# An antibody Fv against a structural head protein

The target was a structural head protein, or possibly a single domain of it, with this sequence: MQHVTVKTMNSGLKVIDLDGIRLKEKNIIQLRSIMNHDAAKQSSAFMHHDSQFNNVRIEFWREPSARIISLIKDAVA

The starting binder was an antibody Fv made of these heavy and light variable domains: VH: EVQLVQSGAEVKKPGSSVKVSCKASGYTSTINNIHWVRQAPGQSLEWIGYIDTGAGYTDYNQKFKNRATLTVDNPTNTAYMELSSLRSEDTAFYYCVNVFELRFYWGQGTLVTVSS VL: DIQLTQSPSTLSASVGDRVTITCRASESLGENQLLGLTWFQQKPGKAPKLLMYAVSKLHSGVPSRFSGSGSGTEFTLTISSLQPDDFATYYCQQIDGPRFSFGQGTKVEVK

In silico complex, binder last:
């Protein structure tokens, strides 16, 4: 089970890191779809997918909303 | 470290199109986002748009929405910016930019000159 | 759609001068938007280099004579004692999701 936790980096950037070992192709597709959702835009979300190790980092340049966190949790459940 | 290498300078006539390439390389994580920014000689920086290289999702500055097309070829790790219906005001250096963890990786720039 | 307006557009200064550059946003930036308020230095024929982020935080390797401040709609970049290497054009930028907004730039040139 993938735990979804918002971390605050020393710079102040907020991120969610998702372990690629626990991610299937369907999860990646759903996460990419979520980046088009209004909640992702309102939270200024950037998704980074490391195709070599399948890891995902989602950066938030605004405080992430409860809605975007919920969408991400559902996508990787 | 990420390196962004762009295609060479181009001279174009008004009304034509240009396609600038931006190839990413390095031993770091795969690049997942590319911004395109231009700068006319002696002028300010201007954001053209953004592409998510994984999903192909794009977002454009409204000024360029009908003329710019951002694409990516994932197997070659190369992003493209195409600008159509060129006019003399489009003469500029065009840059691709990757942003990761407050690090900005700029391509070397591509001069596009539009003249009759 | 945040617009950034810099002042002055051009500034003539001598080595040793205190230089202040202002960036004004078209709408008030909330505390959660300040991370993306950045400053860049650009020299002719070169890509811009990051100086500052989050209003006031120096990027690695940037000399301490550079400082930043501001809130709401008004932000400043200050060079406490101008050095020969500091003659350049300076841009403020706002990163807001995938969108970049740039100020029009301030050219700092030799008096």
């Amino acid at each position: 089970m993938q735990h979804v936790t918002v971390k605050t980096m020393n710079s102040g950037l907020k991120v969610i890191d998702l372990d690629g070992i626990r991610l299937k192709e369907k999860n990646i597709i759903q996460l990419r779809s979520i980046m088009n959702h209004d909640a992702a835009k309102q939270s200024s979300a950037f998704m980074h997918h490391d195709s070599q190790f399948n890891n995902v980092r989602i950066e938030f340049w605004r405080e992430p909303s409860a809605r975007i966190i919920s969408l991400i949790k559902d996508a990787v459940a | 470290e990420v390196q962004l290498v762009q295609s060479g300078a181009e001279v174009k006539k008004p009304g034509s199109s240009v396609k600038v390439s931006c190839k990413a390389s390095g031993y770091t994580s795969t690049i997942n986002n590319i911004h395109w920014v231009r700068q006319a000689p002696g002028q300010s920086l201007e954001w053209i748009g953004y592409i998510d290289t994984g999903a192909g999702y794009t977002d454009y500055n409204q000024k360029f929405k009908n003329r710019a097309t951002l694409t990516v070829d994932n197997p070659t790790n190369t992003a493209y910016m195409e600008l159509s219906s060129l006019r003399s005001e489009d003469t500029a250096f065009y840059y691709c930019v990757n942003v990761f963890e407050l690090r900005f990786y700029w391509g070397q720039g591509t001069l596009v000159t539009v003249s009759s | 759609d945040i617009q950034l307006t810099q002042s002055p557009s051009t500034l003539s200064a001598s080595v040793g001068d205190r230089v202040t550059i202002t960036c004004r946003a078209s709408e008030s930036l909330g505390e959660n938007q300040l991370l993306g308020l950045t400053w860049f230095q650009q020299k002719p024929g070169k890509a811009p280099k990051l100086l500052m982020y989050a209003v006031s935080k120096l990027h690695s390797g940037v000399p301490s004579r550079f400082s930043g401040s501001g809130s709401g709609t008004e932000f400043t970049l200050t060079i406490s004692s101008l050095q020969p290497d500091d003659f350049a054009t300076y841009y403020c930028q706002q990163i807001d999701g995938p969108r970049f907004s740039f100020g029009q730039g301030t050219k700092v040139e030799v008096k």

All structures and binding outcomes here came from computation, and none was measured. Binder residues carry the prefix H: (heavy) or L: (light), and target residues carry none. Numbering runs sequentially along each chain and follows no antibody convention.

The starting Fv lay across several target strands and their adjoining loops. In CDR-H1, H:Thr30 hydrogen-bonded to Ser51, while H:Asn32 and H:Asn33 met the strand bearing His48 and His49. In CDR-H2, H:Tyr50 rested on Phe46 and H:Tyr57 on the helical residue Asn36. CDR-H3 placed H:Phe100 against His48 and paired H:Glu101 with Arg57.

H:Leu102, L:Leu35 and L:Ile95 surrounded Trp61. Next to it, Arg62 touched L:Gln33 and formed a salt bridge with L:Asp96. Both L:Asp96 and the backbone of L:Gly97 hydrogen-bonded to Ser44, and the framework residue L:Tyr53 lay against Ser11.

## The light chain around Ser44, Trp61 and Arg62

The first variant, L:Asp96→Asn in CDR-L3, was predicted to be about level with the starting design. The aspartate's salt bridge to Arg62 and hydrogen bond to Ser44 gave way to a hydrogen bond from asparagine to Arg62, with some rearrangement of nearby packing. A neutral polar group of similar size apparently sufficed here. The starting design was retained.

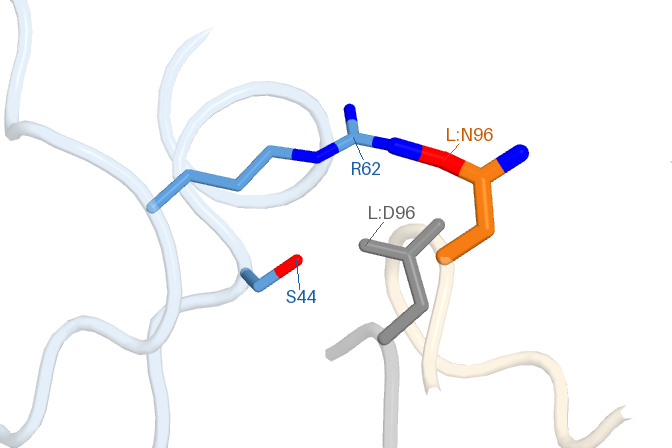
L:Asp96→Asn beside Ser44 and Arg62, with the old side chain in gray, the new one in orange and target residues in blue. Only one of the repeated predictions is pictured each time, with dashes for its possible hydrogen bonds; the description keeps to bonds found in a majority of the models.

L:Asn32→Asp, in CDR-L1, strengthened binding in the model. The asparagine had only grazed Trp61, Arg62 and Glu63, whereas the aspartate formed a salt bridge with Arg62. The side chains are nearly the same shape, so the gain probably came from placing a negative charge within reach of the arginine. This variant became the best design so far.

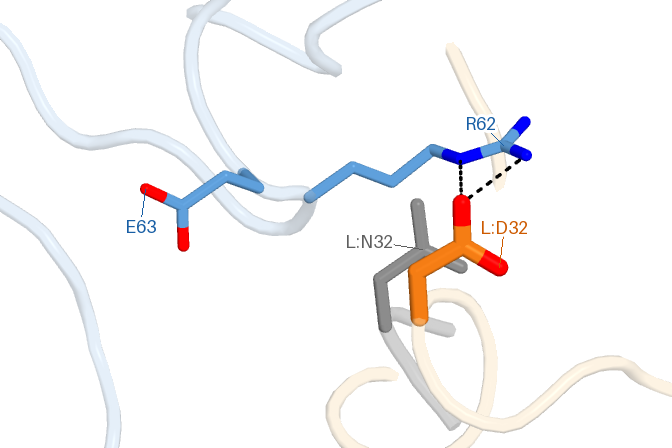
L:Asn32→Asp with the target's Arg62 and Glu63.

For predicted binding, L:Gly97→Ser in CDR-L3 was harmful. The backbone hydrogen bond to Ser44 survived, and although L:Leu35 lost touch with Gly12, new contacts appeared elsewhere, so the contacts offer no clear explanation. Glycine takes little room and permits backbone angles that other residues resist, and either property might have mattered. The glycine stayed.

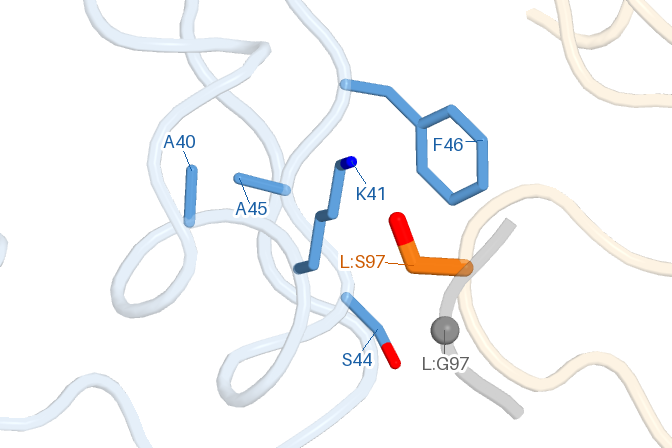
L:Gly97→Ser with Ala40, Lys41, Ser44, Ala45 and Phe46.

Relative to the best design so far, L:Leu35→Ile in CDR-L1 was expected to bind about the same. Both residues packed against Gly12, Leu13 and Trp61. This largely nonpolar patch seemed to accept either branching pattern in a side chain of that size, and leucine was kept.

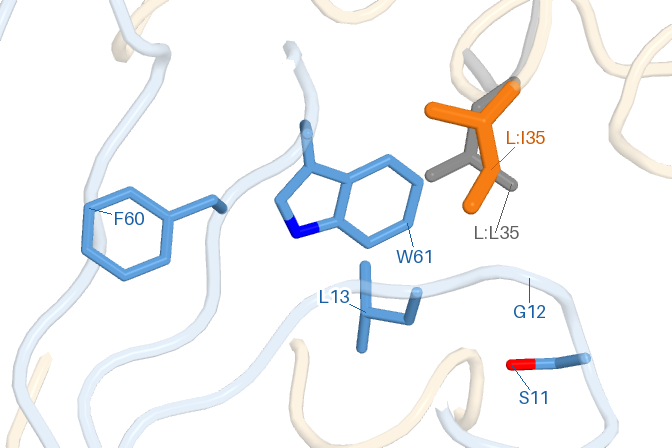
L:Leu35→Ile among Ser11, Gly12, Leu13, Phe60 and Trp61.

## The heavy chain near His48 and Arg32

H:Asn32→Ser, in CDR-H1, came out of the calculation with no clear difference from the best design so far. Asparagine had lain along Met47, His48 and His49. The shorter serine touched only His48 but hydrogen-bonded to it, which may have offset the smaller footprint. The substitution was not adopted.

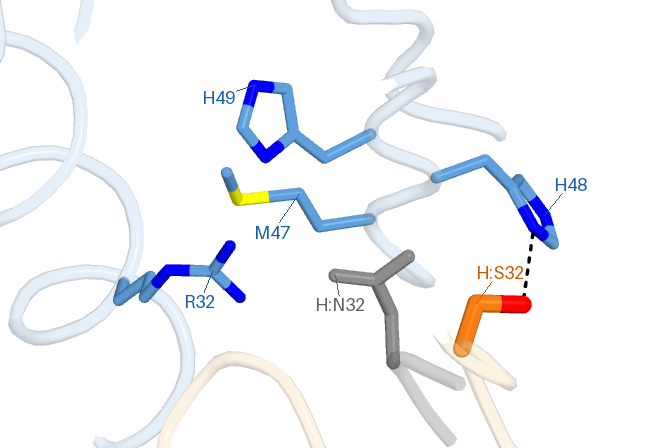
H:Asn32→Ser with the target's Arg32, Met47, His48 and His49.

H:Gly54→Arg, in CDR-H2, greatly weakened predicted binding. The glycine had made only glancing contact with Arg32, on a target helix. The new arginine pressed against that residue and brought two positive charges together. Repulsion is a likely cause, perhaps worsened by bulk where there had been no side chain. The variant was discarded.

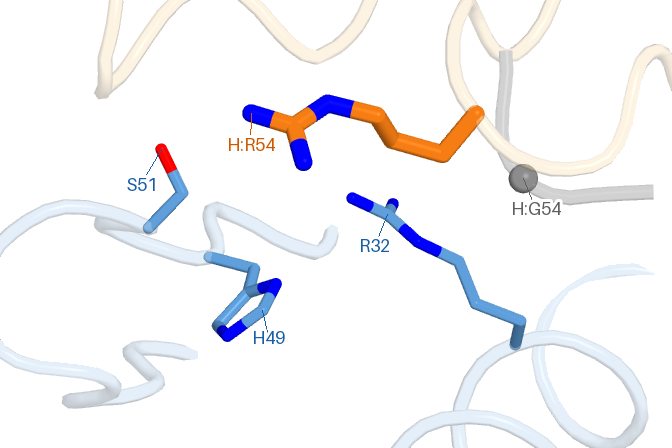
H:Gly54→Arg with Arg32, His49 and Ser51, the old binder laid onto the new pose.

## The Ser11 edge and the surface around Phe46

The next variant combined the framework substitution L:Tyr53→Lys with L:Gly97→Leu, and the pair was computed to be very harmful. Previously, the tyrosine had rested on Ser11 and the glycine backbone had bonded to Ser44. The variant could not be placed on the target with confidence, so its contacts are unknown. Trouble at L:97 would fit the earlier serine result, but the loss cannot be assigned to either substitution. Neither was kept.

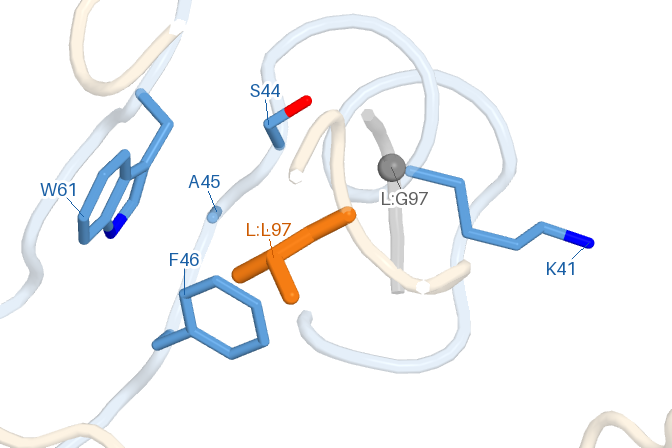
L:Gly97→Leu with Lys41, Ser44, Ala45, Phe46 and Trp61, the variant laid onto the earlier design's pose.

With H:Tyr57→Val in CDR-H2 and L:Pro98→Gln in CDR-L3, the Fv was expected to bind better than the best design so far. The tyrosine had packed against Asn36 and Lys41 and hydrogen-bonded to the latter, while valine made no lasting contact. On the light chain, proline had hardly reached Phe46. Glutamine packed against both Lys41 and Phe46 and hydrogen-bonded to the backbone of Met35 and Ala45. H:His35 also came to rest on Phe46.

Glutamine carries an amide at the end of a flexible arm, which suits it to reaching exposed backbone groups. That suggests a source for the gain, although this variant alone could not separate the two substitutions. Both were carried forward.

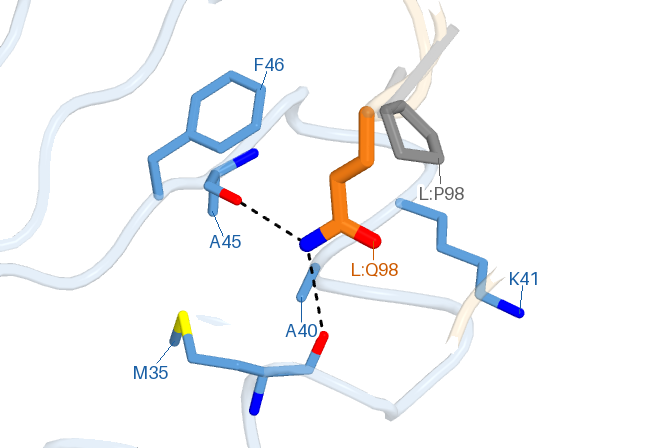
L:Pro98→Gln with Met35, Ala40, Lys41, Ala45 and Phe46.

## CDR-H3 and the strands beside Trp61

H:Leu102→Val, in CDR-H3, was modelled as a tighter binder than the best design so far. Leucine had touched Ser11 and Trp61. Valine kept Trp61 and exchanged the polar Ser11 for the nonpolar Leu13, plausibly a better match for a compact hydrophobic side chain. Elsewhere, H:Asp52 gained contact with Met35 and H:Asn33 left Phe46, so the effect may not have been purely local. Valine was adopted.

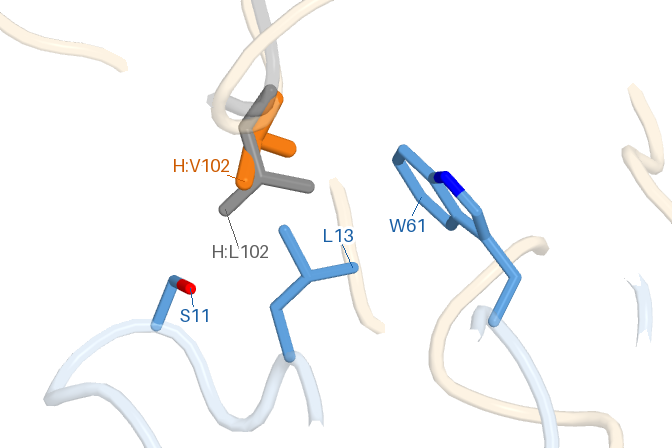
H:Leu102→Val with Ser11, Leu13 and Trp61.

Together, H:Glu101→Met in CDR-H3 and L:Lys57→Arg in CDR-L2 weakened computed binding. The glutamate had formed a salt bridge with the target's Arg57, while also lying near the like-charged Glu59. Methionine kept the backbone hydrogen bond to Glu59 and packed against Leu13, Val15, Arg57 and Glu59, but could not supply the salt bridge.

L:Lys57 had hydrogen-bonded to the backbone of Asn10 and Ser11. Its replacement kept the bond to Asn10 and merely packed against Ser11. The added packing apparently failed to make up for the lost polar contacts, though each substitution's share is unknown. Both were dropped.

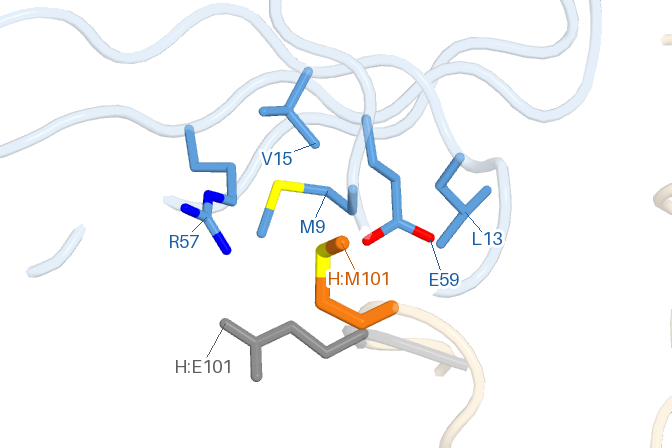
H:Glu101→Met with the target's Met9, Leu13, Val15, Arg57 and Glu59.

## CDR-H2 beside Asn36

For predicted binding, H:Val57→Ala was detrimental. Valine had at most brushed Asn36, and alanine actually packed against it, so local contacts do not account for the result. Farther away, H:Asn33 lost its hydrogen bond to the Met47 backbone, while other contacts formed. Valine may have helped to shape the binder's own loop, and it was retained.

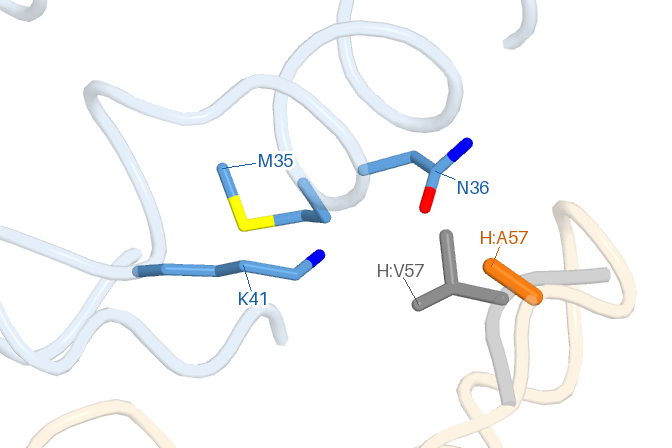
H:Val57→Ala with Met35, Asn36 and Lys41.

## The Arg62 loop and the flanking contacts

Compared with the best design so far, L:Gln33→Glu in CDR-L1 was expected to bind worse. Glutamine had packed against Arg62, and glutamate formed a salt bridge with it, while L:Asp96 lost its hydrogen bond to Ser44. Arg62 already had L:Asp32 and L:Asp96 as partners. Another carboxylate may have added more repulsion and desolvation cost than attraction, a reminder that a new salt bridge need not be a net gain. Glutamine stayed.

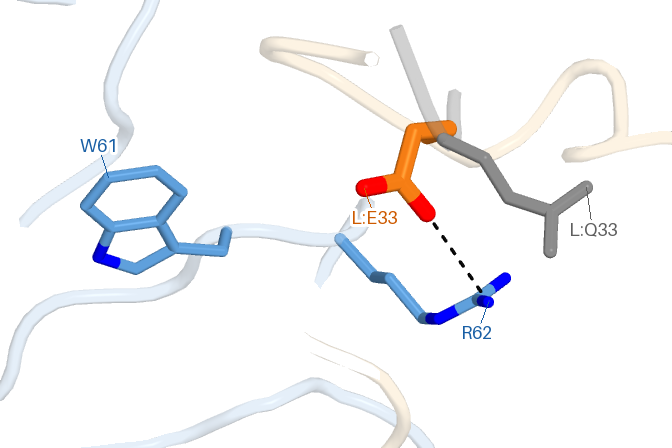
L:Gln33→Glu with Trp61 and Arg62.

Combining H:Asn98→Gly in CDR-H3 with L:Lys57→Ile produced a large drop in modelled binding. The asparagine had only skimmed His48, and the lysine had bonded to the backbone of Asn10 and Ser11. Neither replacement held a stable contact with the target. The pose shifted, and CDR-H1 lost interactions with Arg32, Met47 and His48. Isoleucine has no side-chain hydrogen-bond donor, and glycine could have loosened CDR-H3, so either or both might have been responsible. The pair was rejected.

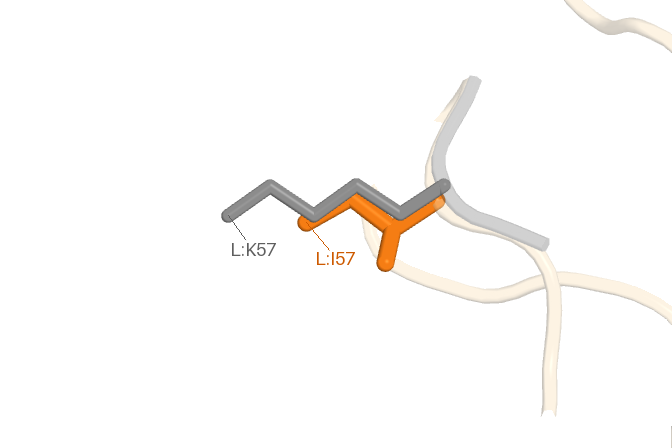
L:Lys57→Ile, the old binder laid onto the new pose, with no target residue near enough to be drawn.

## CDR-L3 between Arg62 and Phe46

L:Asp96→Phe was predicted to loosen binding. The aspartate's bonds to Ser44 and Arg62 disappeared, and the ring scarcely reached Ser44. Since asparagine had been tolerated here in the starting design, the position seemed to need a small polar group able to engage Arg62 more than it needed a charge. Aspartate was kept.

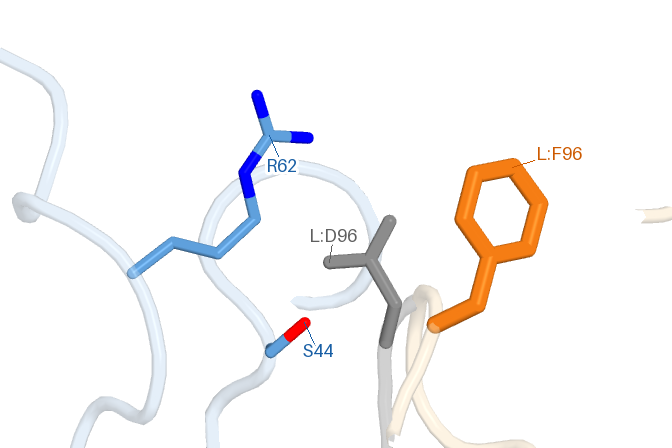
L:Asp96→Phe with Ser44 and Arg62.

L:Gln98→Pro, which restored the original residue, sharply weakened binding in the model. The hydrogen bonds to the Met35 and Ala45 backbone vanished along with the packing on Lys41, leaving only faint contact with Phe46. CDR-H1 also lost contacts with Arg32, Phe46 and Met47. This reversal isolated L:98 and suggested that glutamine had driven the gain of the earlier double substitution. Glutamine remained.

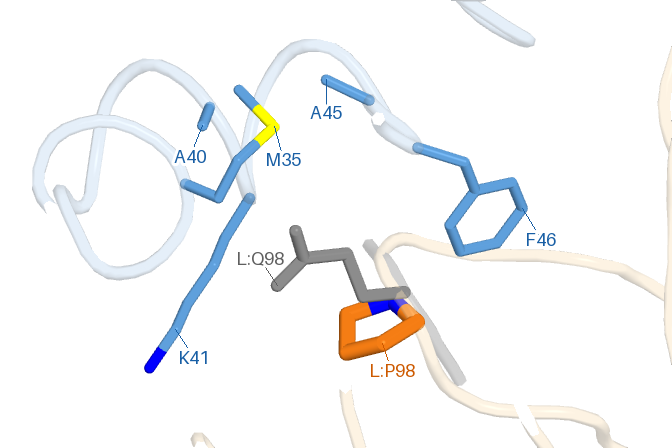
L:Gln98→Pro with Met35, Ala40, Lys41, Ala45 and Phe46.

## What the target favors in a binder

The best design overall carried L:Asn32→Asp, H:Tyr57→Val, L:Pro98→Gln and H:Leu102→Val. It was predicted to bind far better than the starting Fv, with a confidently modelled interface.

Its sequence was: VH: EVQLVQSGAEVKKPGSSVKVSCKASGYTSTINNIHWVRQAPGQSLEWIGYIDTGAGVTDYNQKFKNRATLTVDNPTNTAYMELSSLRSEDTAFYYCVNVFEVRFYWGQGTLVTVSS VL: DIQLTQSPSTLSASVGDRVTITCRASESLGEDQLLGLTWFQQKPGKAPKLLMYAVSKLHSGVPSRFSGSGSGTEFTLTISSLQPDDFATYYCQQIDGQRFSFGQGTKVEVK

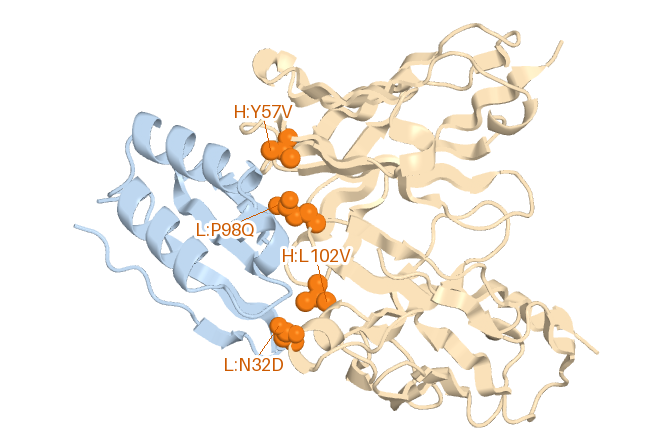
The final complex, with the target in pale blue, the binder in pale orange and the side chains that differ from the start as orange spheres.

The predictions favor glutamine at L:98, where it can reach the backbone of Met35 and Ala45 while packing against Lys41 and Phe46. Around Leu13 and Trp61 they favor aliphatic side chains, with valine at H:102 and either leucine or isoleucine at L:35. At Arg62 they favor aspartate at L:32, a small polar residue at L:96 and neutral glutamine at L:33.

They also support glycine at L:97 and valine over alanine at H:57, while H:32 accepted either asparagine or serine. H:Glu101 against the target's Arg57 and L:Lys57 against the Asn10–Ser11 backbone look worth preserving, as do L:Tyr53 and H:Asn98, though each was changed only as part of a pair.

The predictions argue against a bulky positive residue at H:54 facing Arg32, a further acid at L:33 beside Arg62, a nonpolar ring at L:96 and proline at L:98.